Fitting a nanobody to a mixed polar and hydrophobic site

A site that sets charged side chains beside aromatic and aliphatic ones poses a double problem. A binder must cover the hydrophobic surface while supplying partners for the polar groups that it takes out of water. The target here, a nuclear transport factor 2 family protein from Acinetobacter, offered such a site, built from a helical stretch and neighbouring loops and strands.

The target sequence, which may be one domain of the protein, was: MLFKIKQWDRAIESLDLQAITDMCSDHFKVFDVSSQQNNVSEFKQLWEKYSGDFVDDVRVYRRKVEIHAKSDLAFMHCYSKIDYADTTRALNLPWCRTTFCFEKIQGKWKVAHQHISIPNSLH

The starting nanobody, 113 residues long, was: DVQLQASGGGSVQAGGSLRLSCVASQNISINASVGWYRQVPGSQRERVALIIFGLPSYAGSVEGRFTISRDNAKNSIYLQMNNLKPEDSAVYYCRASDSRDYWGQGTQVTVSS

Predicted complex (target, then binder):
């Protein structure tokens, strides 16, 4: 499971939207901080809009990762953020609470759901 | 095909406040990256504030003094600038990134000591 989370993060960091699509189940849906993506196509469209803000140095950071898995269902929760590794260009975004839900389909773990929220009332 | 119109600049003494507005000719996607940049003659445009991934991000030099906001119903992006300093003097440009970059024409902010 931790390997799947790392694969996801590498795909986001490189904006490899085909790899993201391959990791998603047909039930993929995201409840994001300020928006909702109801399927992988909407997720791809969102991240394509961010392409102008991406440079080679984007990183996904996670802390306090906890994974709970059964035979065909799993979930992970953590704190996560995206930022540039070059600190002179830092976005200084807050740490978000993040949950991933997984289902096993044909022997492979797929991402079925994500929930991202801000701890505390940040505005 | 989106056009951005920036306004609200002007002259103010140090410690004063200004509110910049940027109106888009069409609806901007709620998910678009939107922001404010500034430029002094002879320098590159620098990032001041943006909303990206649904979250506000500020340059260190303006954090705590400037607030970015948007009103999707009015197709508008705002920058509230408080406790202005002479080094904040620049032309301020709004930007929206929605598959393409769209830039406003700029509005001059001048802060005198």
């Amino acid at each position: 499971m931790l390997f799947k989370i790392k694969q996801w993060d590498r795909a986001i960091e490189s904006l490899d939207l085909q790899a993201i699509t391959d990791m998603c189940s047909d039930h993929f849906k995201v409840f994001d901080v300020s928006s909702q993506q109801n399927n992988v196509s909407e997720f791809k469209q969102l991240w394509e809009k961010y392409s102008g803000d991406f440079v080679d140095d984007v990183r996904v950071y996670r802390r306090k990762v906890e994974i709970h898995a059964k035979s065909d269902l799993a979930f992970m929760h953590c704190y996560s953020k995206i930022d540039y590794a070059d600190t002179t260009r830092a976005l200084n975004l807050p740490w978000c609470r993040t949950t991933f839900c997984f289902e096993k389909i044909q022997g492979k773990w797929k991402v079925a759901h994500q929930h991202i929220s801000i701890p505390n009332s940040l505005h | 095909d989106v056009q951005l119109q920036a306004s609200g600049g002007g002259s103010v003494q140090a410690g004063g406040s200004l509110r910049l507005s940027c109106v888009a000719s069409q609806n901007i996607s709620i998910n678009a990256s939107v922001g404010w940049y500034r430029q002094v003659p002879g320098s590159q445009r620098e990032r001041v504030a943006l909303i990206i991934f649904g979250l506000p991000s500020y340059a260190g030099s303006v954090e705590g003094r400037f607030t970015i906001s948007r009103d999707n119903a009015k197709n508008s992006i705002y920058l509230q600038m408080n406790n202005l300093k002479p080094e904040d003097s620049a032309v301020y440009y709004c930007r929206a990134s929605d598959s393409r970059d769209y830039w406003g024409q700029g509005t001059q902010v001048t802060v005198s000591s």

Residues are numbered sequentially along each chain, not by an antibody scheme. All structures and verdicts on binding came from computer prediction, and none was measured. Each step mutated the template, meaning the best design up to that point, and was compared with it.

In the starting model, the nanobody's CDR2 loop laid Ile52, Phe53 and Leu55 against a largely hydrophobic part of the target. Its Ser33 in CDR1 and Arg95 in CDR3 both engaged target Asp53, while its framework Arg47 hydrogen-bonded to the backbone of target Arg89 and Ala90.

The first step changed Asp98 to Lys in CDR3, and the modelled interface deteriorated sharply. The aspartate had formed a salt bridge with target Lys49, whereas the mutant could not be placed on the target with confidence. Setting one positive charge against another was the likely cause.

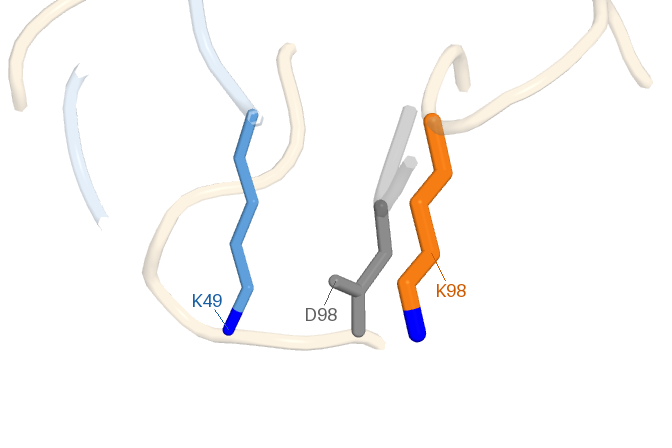
Asp98 to Lys near target Lys49, with the old side chain in gray, the new one in orange and target residues in blue. Here and below, any dashes link polar atoms that lie close in one sampled model; a bond that most other predictions lack is treated as absent in the text.

Ser99 to Gly, also in CDR3, improved the modelled interface. The serine had only grazed target Lys49, but the glycine made a backbone-to-backbone hydrogen bond with it, perhaps because glycine allows conformations that other residues resist. The nanobody's Ser29 also bonded to that lysine, while its Asp98 lost the salt bridge. This design became the template.

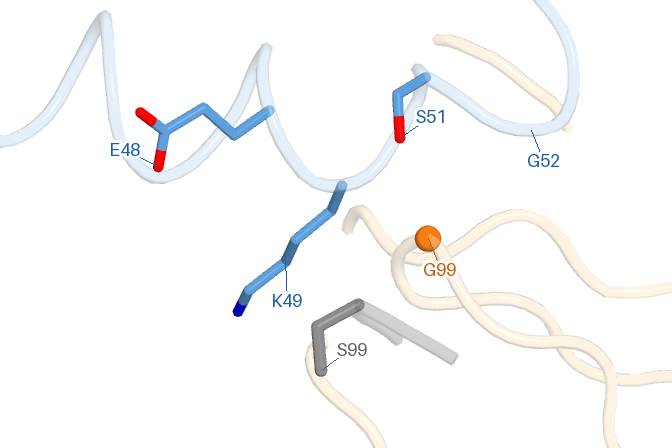
Ser99 to Gly, with target Glu48, Lys49, Ser51 and Gly52.

With Ser33 to Arg in CDR1, the modelled interface deteriorated. The serine had hydrogen-bonded to target Asp53. The arginine lay against that residue and bonded to its backbone, but formed no salt bridge. The nanobody's Ile52 also lost contact with target Tyr50, suggesting that the long side chain disturbed its neighbours.

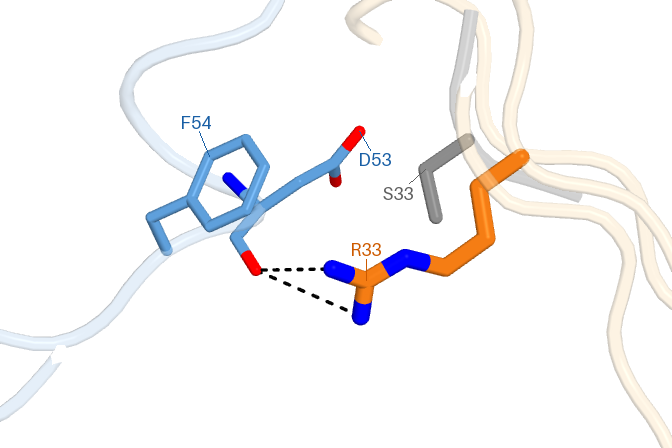
Ser33 to Arg, with target Asp53 and Phe54.

Ser57 to Gly in CDR2 brought a large improvement in the modelled interface. The serine had rested on target Leu91 and bonded to its backbone, whereas the glycine scarcely reached it. The gains appeared in CDR1, where Ala32 now packed against target Lys49 and Tyr50, and the backbone of Ile30 bonded to that lysine. Removing a side chain may have let the nanobody settle more favourably, even at the cost of a hydrogen bond. The template now carried both glycines.

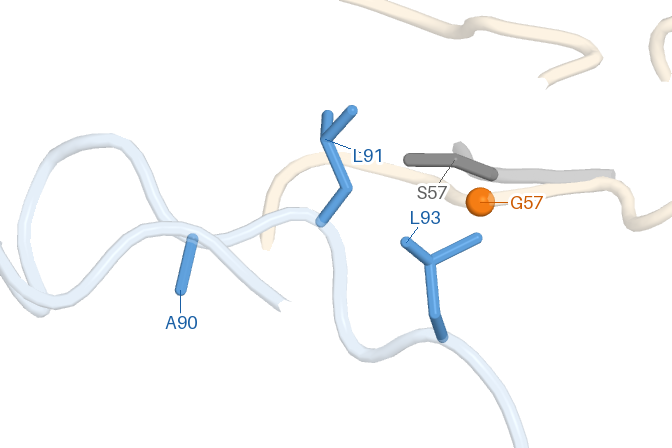
Ser57 to Gly, with target Ala90, Leu91 and Leu93.

The modelled interface deteriorated when the neighbouring Pro56 was changed to Leu. Both residues merely brushed target Leu93 and Pro94, so local contacts did not explain the result. Farther away, the nanobody's Ile30 and Ala32 lost their new contacts.

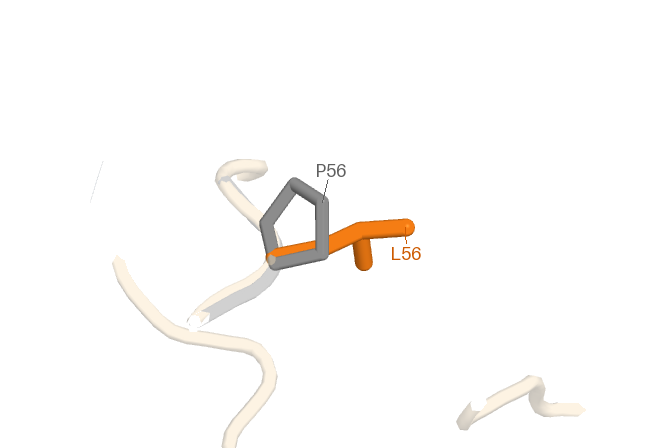
Pro56 to Leu, with no target residue near enough to be drawn.

The sixth step combined Leu55 to Tyr and Tyr58 to Ile in CDR2 with Arg95 to Tyr and Asp101 to Trp in CDR3, and the modelled interface deteriorated greatly. Tyr55 kept much of the leucine's packing and bonded to target Asp32, and Ile58 retained the backbone bonds to target Leu91 and Asn92. Tyr95, however, replaced the salt bridge to target Asp53 with a neutral hydrogen bond and packing, and Trp101 found no stable partner. The nanobody shifted, and its Arg47 lost a salt bridge to target Asp56. No single mutation could be blamed.

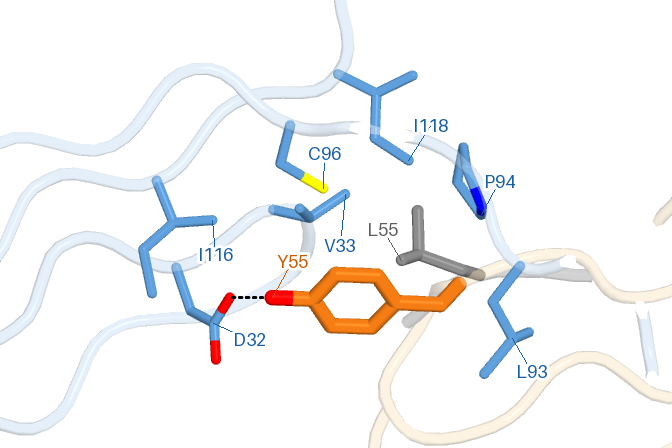
Leu55 to Tyr, with target Asp32, Val33, Leu93, Pro94, Cys96, Ile116 and Ile118.

Leu55 to Val alone left the modelled interface essentially unchanged. The leucine had packed against target Val33, Pro94, Cys96 and Ile118, and the valine reached all but the cysteine. A shorter aliphatic group apparently covered this patch adequately, but leucine stayed in the template.

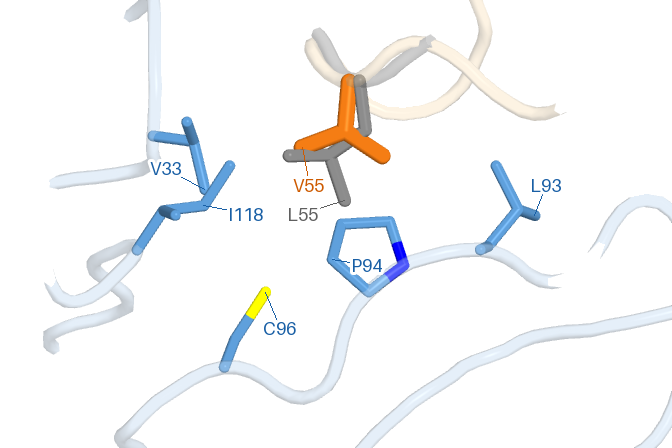
Leu55 to Val, with target Val33, Leu93, Pro94, Cys96 and Ile118.

A severe deterioration of the modelled interface followed Ile30 to Leu in CDR1 together with Phe53 to Leu, Tyr58 to Pro and Ala59 to Pro in CDR2. No reliable binding position emerged. The nanobody's Phe53 had nestled among target Trp47, Tyr50, Phe54, Ile82 and Leu93, and the backbone of its Tyr58 had bonded to target Leu91 and Asn92. Leucine offers less surface than an aromatic ring, and proline has no backbone NH to donate, so either change could have contributed.

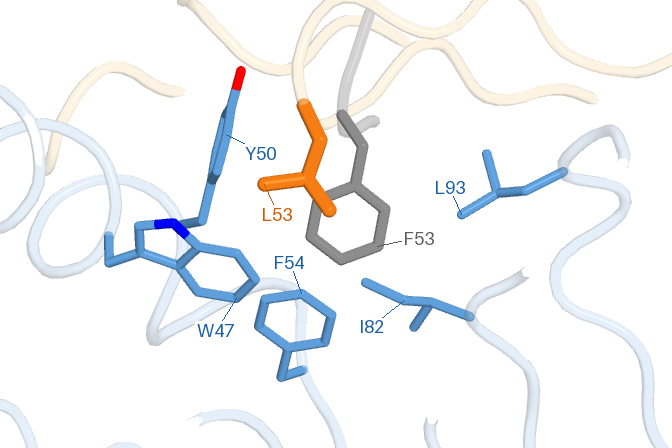
Phe53 to Leu, with target Trp47, Tyr50, Phe54, Ile82 and Leu93.

Next came Pro56 to Ile, Gly57 to Ser, Ser97 to Asn and Asp101 to Glu, and the modelled interface deteriorated markedly. Ile56 and Asn97 touched the target only lightly, like their predecessors, and Glu101 made no lasting contact. The restored Ser57 regained its bond to target Leu91, while the nanobody's Ile30 and Ala32 lost their hold. This resembled a reversal of the fourth step, although the serine's part was not isolated.

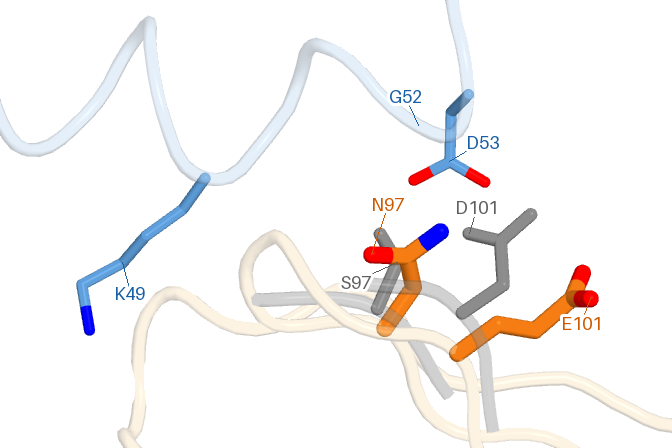
Ser97 to Asn and Asp101 to Glu, with target Lys49, Gly52 and Asp53.

Combining Ile30 to Val, Phe53 to His, Pro56 to His and Asp98 to Asn also made the modelled interface deteriorate steeply. His53 bonded to target Asp32 and Tyr50 but gave up the phenylalanine's packing on target Phe54, Ile82 and Leu93. Val30 lost the backbone bond to target Lys49, and His56 and Asn98 remained peripheral. A polar ring plausibly suited the hydrophobic cluster poorly, though the other mutations may have shared responsibility.

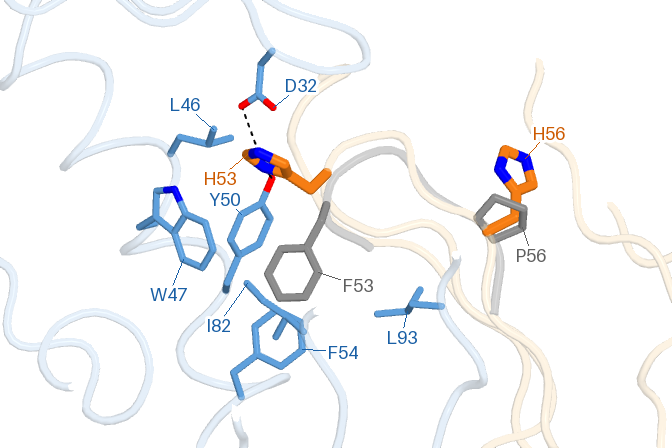
Phe53 to His and Pro56 to His, with target Asp32, Leu46, Trp47, Tyr50, Phe54, Ile82 and Leu93.

Asp101 to Gln made no appreciable difference to the modelled interface. The aspartate had just skimmed target Gly52, and the glutamine had no persistent contact, so this CDR3 charge seemed to matter little. The template was retained.

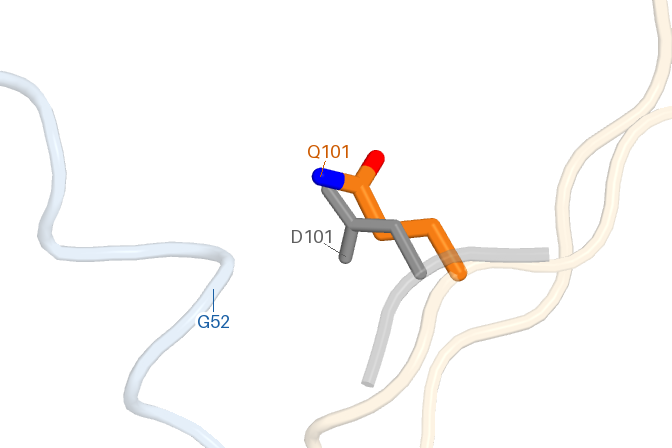
Asp101 to Gln, with target Gly52.

On changing Tyr58 to Trp, the modelled interface deteriorated substantially. The tryptophan preserved the backbone bonds to target Leu91 and Asn92 and even added packing on the latter. Yet the nanobody's Ile30 and Ala32 again lost their contacts with target Lys49 and Tyr50. The larger ring may have altered how the nanobody sat, trading distant contacts for a local one.

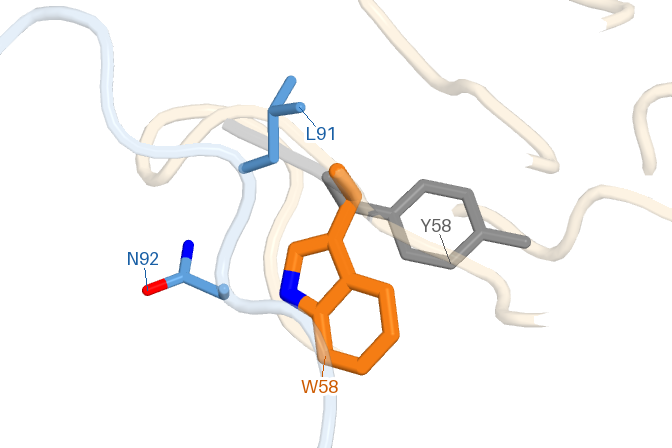
Tyr58 to Trp, with target Leu91 and Asn92.

Ile52 to His in CDR2 caused a large deterioration in the modelled interface. The isoleucine had packed against target Tyr50, Asp53 and Leu93, whereas the histidine packed only against target Phe54. The salt bridge from nanobody Arg47 to target Asp56 also vanished. A flat, polar ring appeared to be a poor substitute for the branched hydrocarbon.

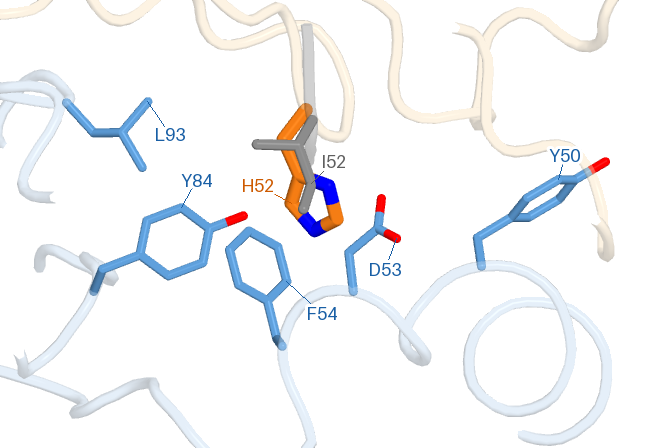
Ile52 to His, with target Tyr50, Asp53, Phe54, Tyr84 and Leu93.

The fourteenth step joined Asn31 to Trp, Pro56 to Tyr, Ser97 to Asn and Asp98 to Asn, and the modelled interface improved. Trp31 made no steady contact and Tyr56 stayed marginal, but the two CDR3 positions went from glancing contact to hydrogen bonding. Asn97 bonded to target Asp53 and the backbone of target Lys49, while Asn98 bonded to that lysine and packed against it. Amides can both donate and accept hydrogen bonds, which would suit this polar edge. However, each asparagine had appeared separately in an unsuccessful combination without making these bonds, so no one mutation could take the credit. All four entered the template.

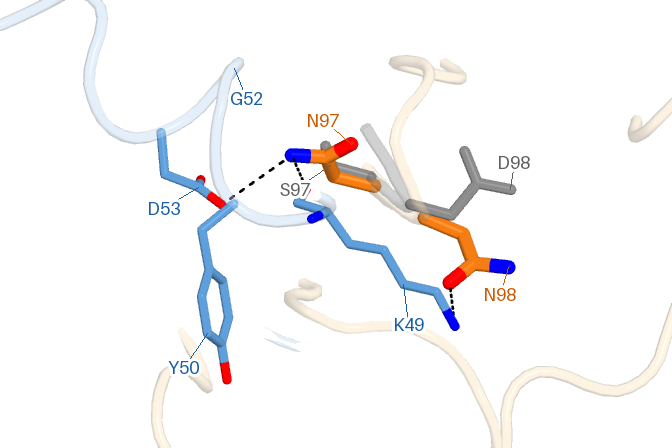
Ser97 to Asn and Asp98 to Asn, with target Lys49, Tyr50, Gly52 and Asp53.

After Asn97 to Tyr, the modelled interface deteriorated heavily. The tyrosine packed against target Lys49, Tyr50 and Gly52 and bonded to target Ser51 and the Gly52 backbone, but it forfeited both of the asparagine's bonds. The nanobody's Arg47 lost its salt bridge, and its Phe53 lost contact with target Ile82. The bulky ring probably gained its contacts at the expense of the wider fit.

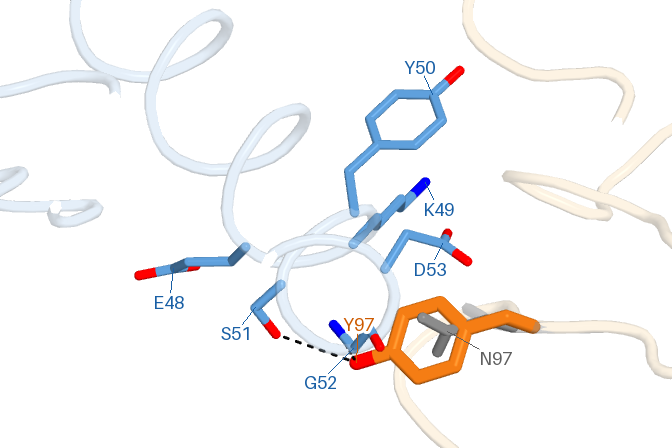
Asn97 to Tyr, with target Glu48, Lys49, Tyr50, Ser51, Gly52 and Asp53.

Ile52 to Thr likewise made the modelled interface deteriorate sharply. The threonine bonded to target Asp53 and still touched target Leu93, but no longer packed against target Tyr50. As with histidine, the Arg47 salt bridge was lost. Together, the two variants suggested that nanobody position 52 needed hydrophobic packing more than a polar group.

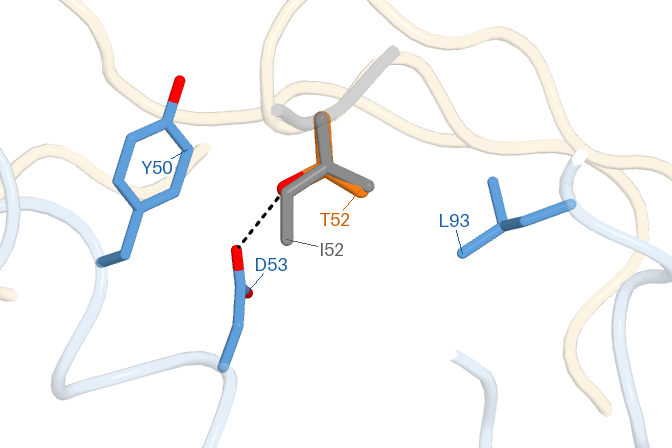
Ile52 to Thr, with target Tyr50, Asp53 and Leu93.

The best design was therefore that of the fourteenth step, carrying Asn31 to Trp, Pro56 to Tyr, Ser57 to Gly, Ser97 to Asn, Asp98 to Asn and Ser99 to Gly. Its interface was predicted with confidence and was far better than the starting model's.

Its sequence was: DVQLQASGGGSVQAGGSLRLSCVASQNISIWASVGWYRQVPGSQRERVALIIFGLYGYAGSVEGRFTISRDNAKNSIYLQMNNLKPEDSAVYYCRANNGRDYWGQGTQVTVSS

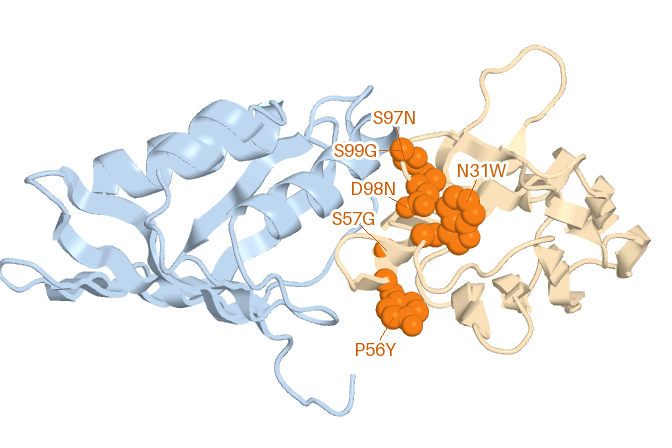
The final complex, with the target in pale blue, the nanobody in pale orange and the side chains that differ from the start as orange spheres.

Against this target, the predictions favoured a hydrophobic CDR2 core. It consisted of Ile52 against target Tyr50 and Leu93, Phe53 in the cluster around target Trp47 and Phe54, and leucine or valine at position 55 against target Val33, Pro94 and Ile118. Beside it, they favoured glycine at nanobody position 57 and tyrosine over tryptophan at 58, whose backbone bonded to target Leu91 and Asn92.

Around that core, the favoured design met target Asp53 with Ser33, Arg95 and Asn97, target Lys49 with Ala32, Asn97, Asn98 and the backbone of Gly99, and target Asp56 with Arg47. The predictions argued against a positive charge at nanobody position 98, bulky side chains at 33 and 97, and polar ones at 52. They also argued against valuing a new local contact without checking what had been lost elsewhere.